The target is WD repeat domain phosphoinositide-interacting protein 2 from Bdelloidea.

Target sequence: MSVNRYSRTTTDVLSLRFNQDSTCFICATCDGIRIFNVEPFAQKSFLDVGRATYAEMLYRTNLIAYVPADHVTGLSSNVVNVYDDERKVHVLELCFSLPVVSIRMSRTRLLVVLVRKIHIFSFPNQCRLLHTIDTRDNPRGLCELSNTDGSLLVFPFNAKTKGGFVQFLSILNNHTTRSETAGAIDDEATSLDFNCVSSNI

Starting minibinder sequence: MSNFENLLEAFREGRAEIAYSFKMPDEVQVTFFFKDEDGEERYFTVRKTKDGLTSDDDGAEAVEEIQEYLEENIFPELEQ

Predicted complex (target, then binder):
């Protein structure tokens, strides 16, 4: 039972991310999503969507992607919502079969990271599945897109029993190039070829 | 066997699952997941708009064959 509602001025931050050019950051909290401008520092927006476990901006656009919390567990649900903060409507809802761990966006792609898969969609145009990558267990949802144009995806890959490796894939050209990994990280992306990672487009 | 024929067989046998659905103001998508006889993972996407059902693949015939099933059993729940 809730005992002291007036002492809830401090809200748990469940996720904090800079946007792609680091001019804003976005917080998913127990009572919604807050967006802050970095310089000058100020709260830019509040979305009253309830508990969310992850949120991601698309540069300084009006599009905000987030994972609402599961109503029963309070942890990440299997849903990704995209909200248009100018029109004040949700423009996209994705429902998966497993909890969503993280999200990444570029100007042409939406990535949804599950514990052992990354789904890559064209976005915001056409909104179709382009590729599904099988990863190692990735409970933290680690992956990154290059900040320059989002053409390179880096994610955890386990080619060996212990330690971690990462794989680099070029994703903007709708082709995959298999990238080798070693004890040190190798980078050889020239195009994205989804077939090289045992996935079909 | 074509991806369409594999999909129909998976539906008939209860092996097709919804991997995810996509809801937008003007469009709803559903993507089915199934394994073919060789154990390969397959995805098949159907889009519904005001203009009807389409597929991302070369599967226009597939969509026509299962259109009644999708319209009666799948899309009503997704659109709610």

All structures are computed, and each verdict on binding is a prediction from the modelled interface rather than a measurement.

## Candidate 1: position 21

The mutation p.Ser21Met is predicted to be neutral, so the starting design remains the current lead. Ser21, in the binder's first strand, forms a backbone-to-backbone hydrogen bond with target Cys95, and methionine keeps it. That bond uses no side-chain atoms, which may explain why a much longer residue is tolerated.

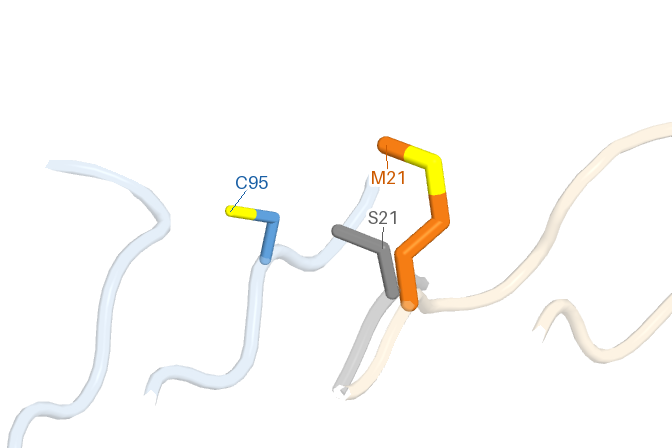
The p.Ser21Met site beside target Cys95, with the old side chain in gray, the new one in orange and the target in blue. Each close-up shows one of several predicted models, with close polar atoms joined by dashes; a bond that most other predictions lack is treated as absent in the text.

## Candidate 2: positions 22 and 43

With p.Phe22Tyr + p.Tyr43Glu, predicted affinity is far lower than for the current lead. In the lead, first-strand Phe22 rests against target Leu92, Leu94, Phe121 and Cys127, while third-strand Tyr43 meets target Leu129. The candidate cannot be placed reliably on the target. Bringing a hydroxyl and a carboxylate toward hydrophobic surfaces is plausibly costly, although the two effects cannot be separated.

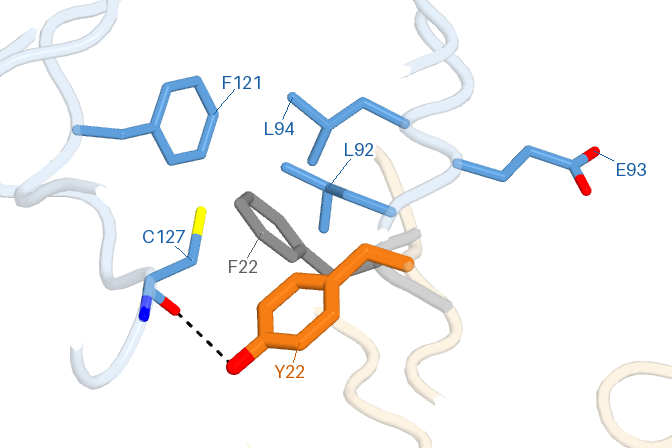
The p.Phe22Tyr site with target Leu92, Glu93, Leu94, Phe121 and Cys127.

## Candidate 3: positions 20 and 21

The pair p.Tyr20Ser + p.Ser21Leu is predicted to weaken binding greatly. Binder Tyr20 normally lies against target Phe96, Phe121 and Leu129, next to the backbone bond at position 21, but this candidate has no dependable binding geometry. Since position 21 tolerates methionine, loss of the aromatic ring is the likelier cause, though leucine may contribute.

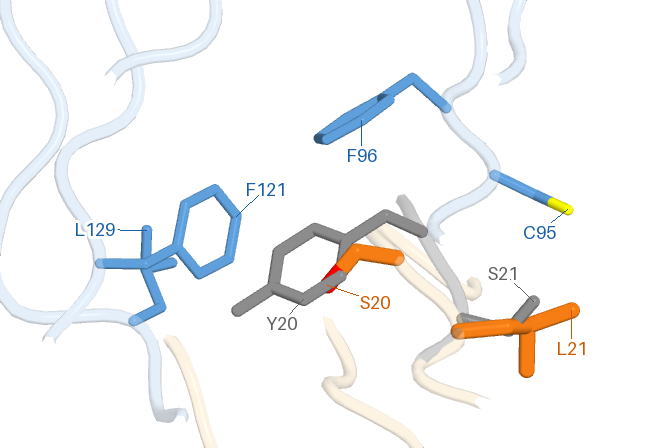
The p.Tyr20Ser + p.Ser21Leu sites with target Cys95, Phe96, Phe121 and Leu129.

## Candidate 4: positions 23 and 56

Predicted affinity decreases with p.Lys23Tyr + p.Asp56Arg. In the current lead, Lys23 pairs its backbone with that of target Glu93, and the binder's loop residue Asp56 grazes target Arg128. The new contacts are uncertain. Removing a positive charge near a glutamate and adding one near an arginine could each be unfavorable.

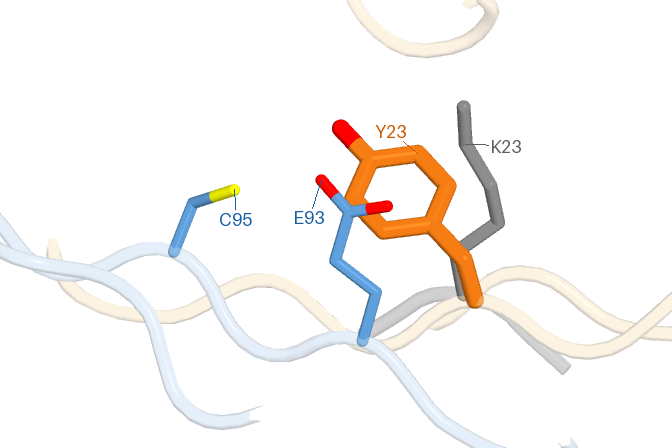
The p.Lys23Tyr variant laid onto the current lead's pose, with target Glu93 and Cys95.

## Candidate 5: position 47

The single mutation p.Arg47Thr is predicted to be deleterious. Arg47, in the binder's third strand, makes only marginal contact with target Arg128, and the threonine variant has no well-defined placement. So faint a contact does not readily explain the loss, though a short side chain may lack useful reach.

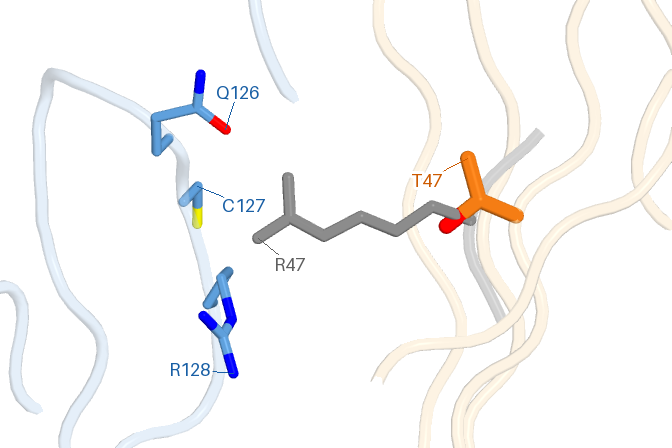
The p.Arg47Thr site with target Gln126, Cys127 and Arg128.

## Candidate 6: positions 24 and 47

The candidate carrying p.Met24His + p.Arg47Tyr is far inferior by the score. Met24 ends the binder's first strand and contacts target Leu92 and Cys127, whereas Arg47 only skims target Arg128. Neither replacement can be located with confidence at the interface. A rigid, polar histidine may suit that hydrophobic surface poorly, but position 47 could share responsibility.

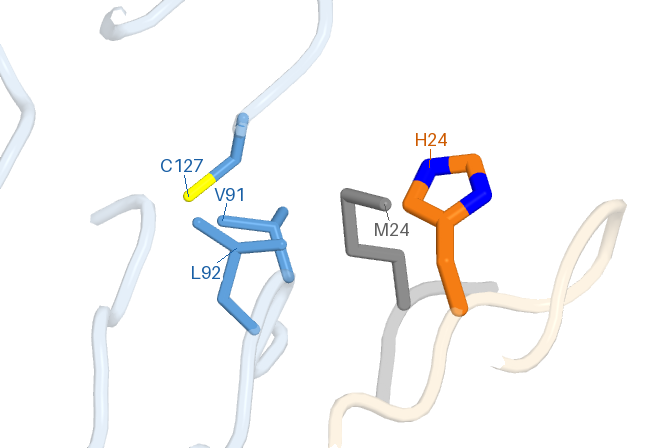
The p.Met24His site with target Val91, Leu92 and Cys127.

## Candidate 7: position 29

For p.Gln29Leu, predicted affinity is lower. Gln29 reaches from the binder's second strand to form a hydrogen bond with the backbone of target Cys127, while leucine makes no persistent target contact. Leucine is similar in size but lacks the amide, which suggests that this polar interaction is what the position contributes.

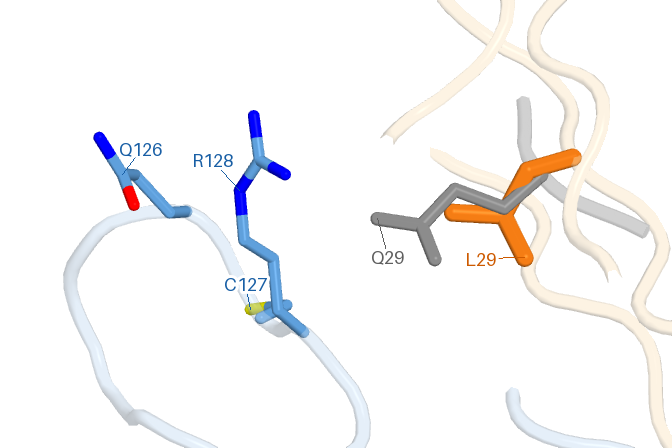
The p.Gln29Leu site with target Gln126, Cys127 and Arg128.

## Candidate 8: positions 21 and 23

Together, p.Ser21Arg + p.Lys23Glu are predicted to be strongly deleterious. The original residues make backbone bonds to target Cys95 and Glu93, respectively, and the candidate yields no trustworthy complex. Both replacements could in principle keep those bonds, so the side chains are suspect. Repulsion between binder Glu23 and target Glu93 is one possibility, though the arginine cannot be excluded.

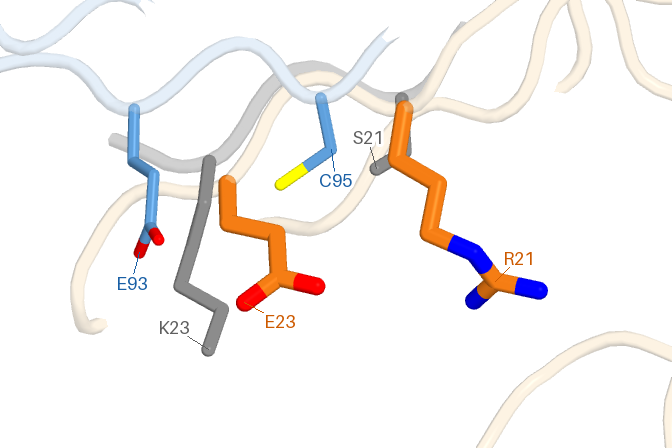
The p.Ser21Arg + p.Lys23Glu sites with target Glu93 and Cys95.

## Candidate 9: position 25

The mutation p.Pro25Trp is predicted to weaken binding. Pro25 sits in the loop after the binder's first strand and leans on target Val91. The tryptophan's contacts are unresolved because the modelled arrangement is unreliable, but its large ring may be difficult to accommodate where a compact residue fits.

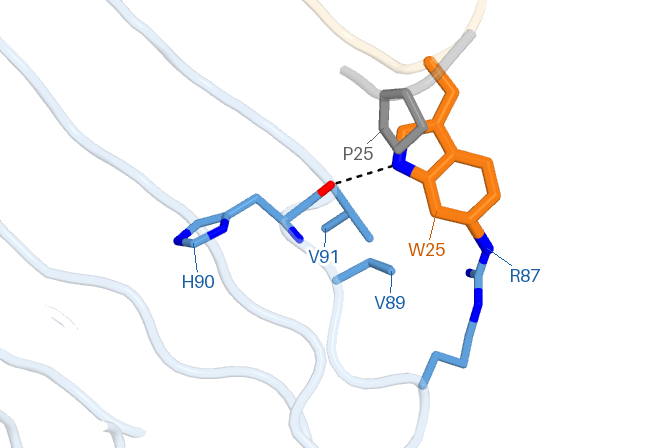
The p.Pro25Trp site with target Arg87, Val89, His90 and Val91.

## Candidate 10: positions 22 and 41

With p.Phe22His + p.Glu41Arg, predicted affinity decreases sharply. In the current lead, Phe22 occupies the hydrophobic patch around target Leu92 and Phe121, and third-strand Glu41 forms a salt bridge with target Lys117 while lying near target Asp134. No convincing placement emerges for the candidate. Histidine adds polarity to the patch and arginine cannot keep the bridge, so either could be responsible.

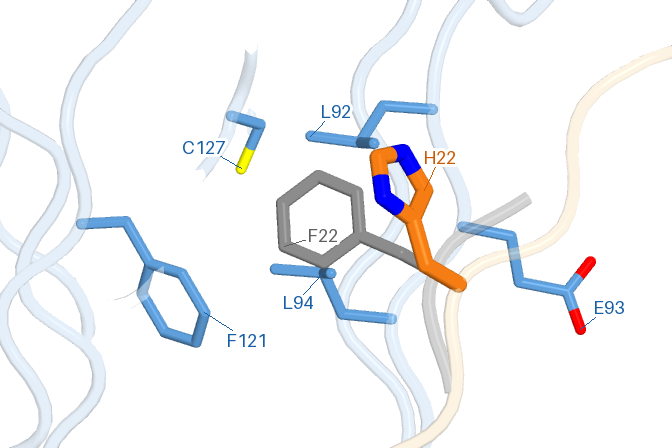
The p.Phe22His site with target Leu92, Glu93, Leu94, Phe121 and Cys127.

## Candidate 11: position 22

For p.Phe22Met, predicted affinity is far higher, and this candidate becomes the current lead. Methionine contacts the same target residues as phenylalanine: Leu92, Leu94, Phe121 and Cys127. In addition, binder Tyr20 now reaches target Leu94. A flexible, unbranched side chain may fit the patch more closely than a rigid ring, preserving its hydrophobic character while allowing the nearby tyrosine to settle.

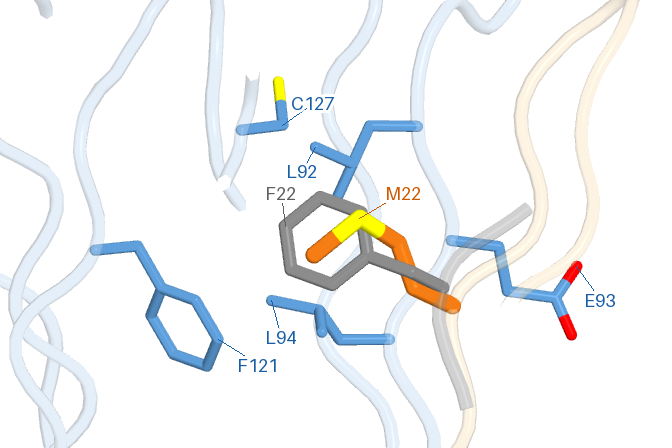
The p.Phe22Met site with target Leu92, Glu93, Leu94, Phe121 and Cys127.

## Candidate 12: position 23

Added to the Met22 design, p.Lys23Arg is predicted to be neutral and is not retained. Arginine keeps the backbone bond to target Glu93 and adds a salt bridge to the same residue. The extra contact brings no evident gain, perhaps because pairing charged groups also costs them favorable interactions with water.

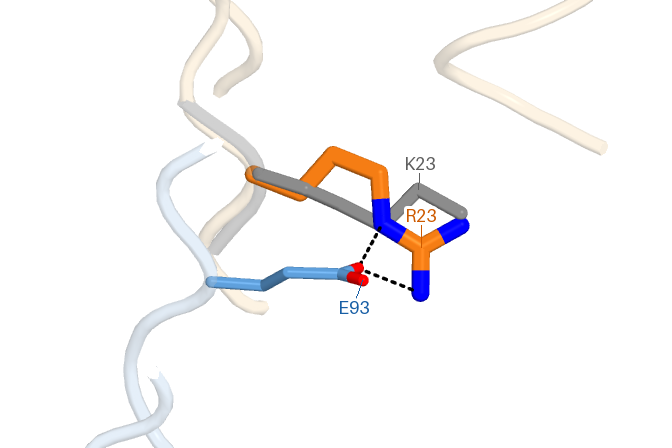
The p.Lys23Arg site with target Glu93.

## Candidate 13: positions 21 and 33

The pair p.Ser21Thr + p.Phe33Glu is predicted to strengthen binding, and both mutations join Met22 in the current lead. Thr21 preserves the backbone bond to target Cys95. In the binder's second strand, Phe33 has no lasting target contact, whereas Glu33 brushes target Ser97 and Lys117. Binder Tyr43 also gains a hydrogen bond to that lysine. Threonine's preference for strands and a negative charge near the lysine could both help, but neither mutation is tested alone.

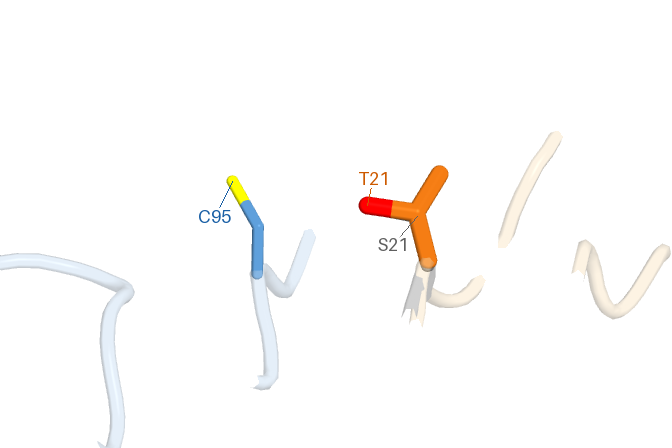
The p.Ser21Thr site with target Cys95.

## Candidate 14: position 47

Predicted affinity is essentially unchanged by p.Arg47Phe, so the current lead stands. In this lead, binder Arg47 lies against target Arg128, bringing two positive charges close together. Phenylalanine maintains the contact without the charge. Taken with the earlier threonine result, this suggests that side-chain reach matters more here than charge.

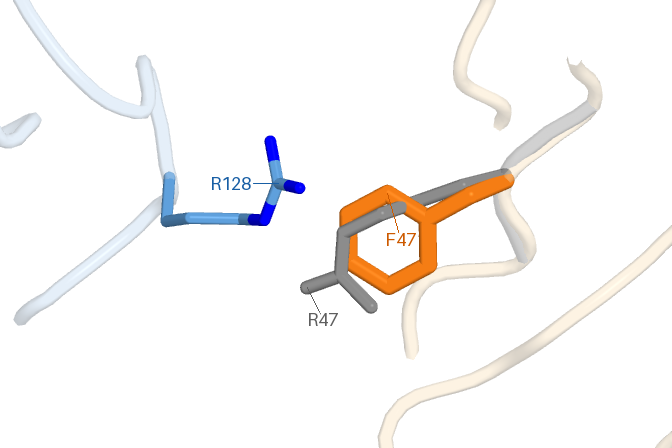
The p.Arg47Phe site with target Arg128.

## Candidate 15: positions 25 and 47

The combination p.Pro25Val + p.Arg47Met is level with the current lead by the score and is not carried forward. Valine touches target Val91 more lightly than proline does, while methionine keeps the contact with target Arg128 and removes the like-charge pairing. A compact residue at binder position 25 and a long one at 47 seem acceptable, although opposing effects could be cancelling.

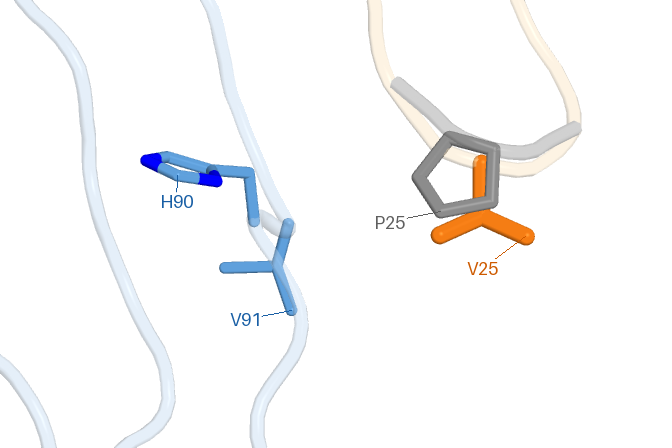
The p.Pro25Val site with target His90 and Val91.

## Candidate 16: position 29

The mutation p.Gln29Tyr is predicted to be deleterious. The hydrogen bond to the backbone of target Cys127 disappears, and tyrosine finds no stable contact in its place. Binder Met22 also loses target Phe121, binder Met24 loses target Cys127, and the charge of binder Arg47 is no longer close to target Arg128. As with leucine, the missing amide offers an explanation, and the larger ring may additionally disturb nearby packing.

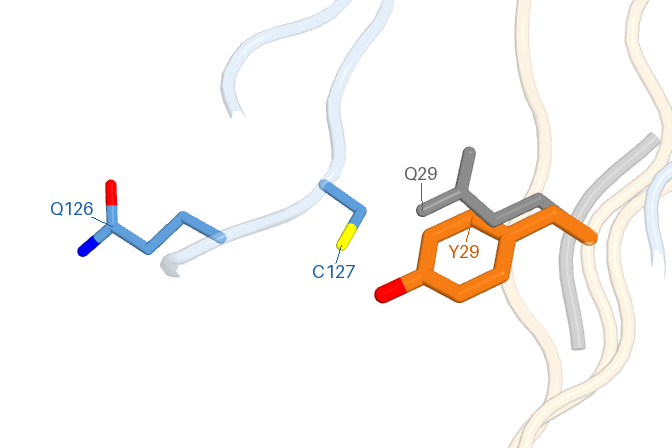
The p.Gln29Tyr site with target Gln126 and Cys127.

## Candidate 17: position 20

With p.Tyr20Phe, predicted affinity stays about the same, and the current lead keeps its tyrosine. Phenylalanine preserves the contacts with target Leu94, Phe96, Phe121 and Leu129 and adds target His119. The hydroxyl therefore appears dispensable, while the ring, absent from the earlier serine candidate, probably does the work.

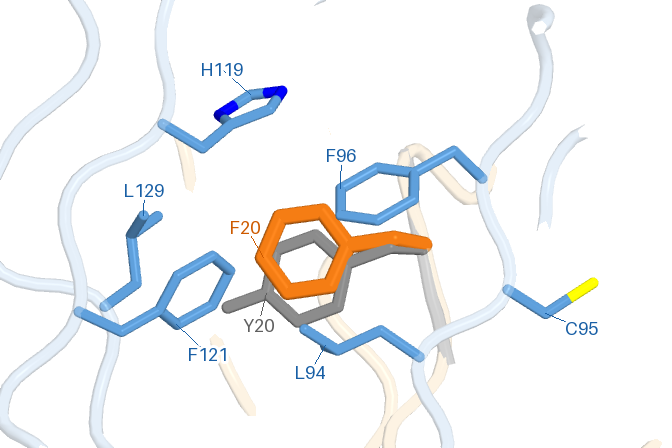
The p.Tyr20Phe site with target Leu94, Cys95, Phe96, His119, Phe121 and Leu129.

## The final design and the target's preferences

The best design overall is candidate 13, which carries p.Ser21Thr + p.Phe22Met + p.Phe33Glu. Its predicted affinity is far higher than that of the starting design, and its interface is modelled with confidence.

Final sequence: MSNFENLLEAFREGRAEIAYTMKMPDEVQVTFEFKDEDGEERYFTVRKTKDGLTSDDDGAEAVEEIQEYLEENIFPELEQ

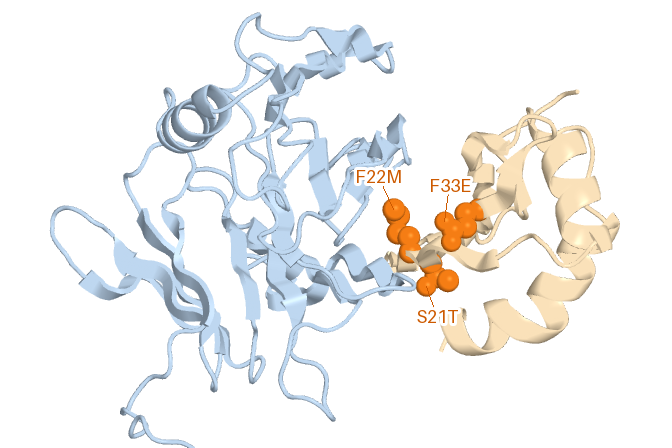
The whole final complex, with the target in pale blue, the binder in pale orange and the side chains that differ from the start as orange spheres.

The predictions favor a binder strand whose backbone at positions 19, 21 and 23 pairs with target Ser97, Cys95 and Glu93. The alternating binder side chains cover the target's hydrophobic surface, with an aromatic ring at 20 and methionines at 22 and 24. Methionine at 22 is the only mutation predicted to be beneficial on its own, whereas Thr21 and Glu33 are supported as a pair.

Around this strand, the models favor binder Gln29 for its bond to the backbone of target Cys127, a compact residue at 25, and a side chain at 47 long enough to reach target Arg128. Lysine and arginine serve about equally at 23. Binder Glu41 and Tyr43 both engage target Lys117, and the tyrosine also lies against target His119, Leu129 and Thr132.

The predictions argue most directly against leucine or tyrosine at binder position 29, tryptophan at 25 and threonine at 47. With less certainty, because these mutations come in pairs, they also disfavor removing the ring at 20, placing polar rings at 22 or 24, giving up the positive charge at 23, reversing the charge at 41 and introducing an acid at 43.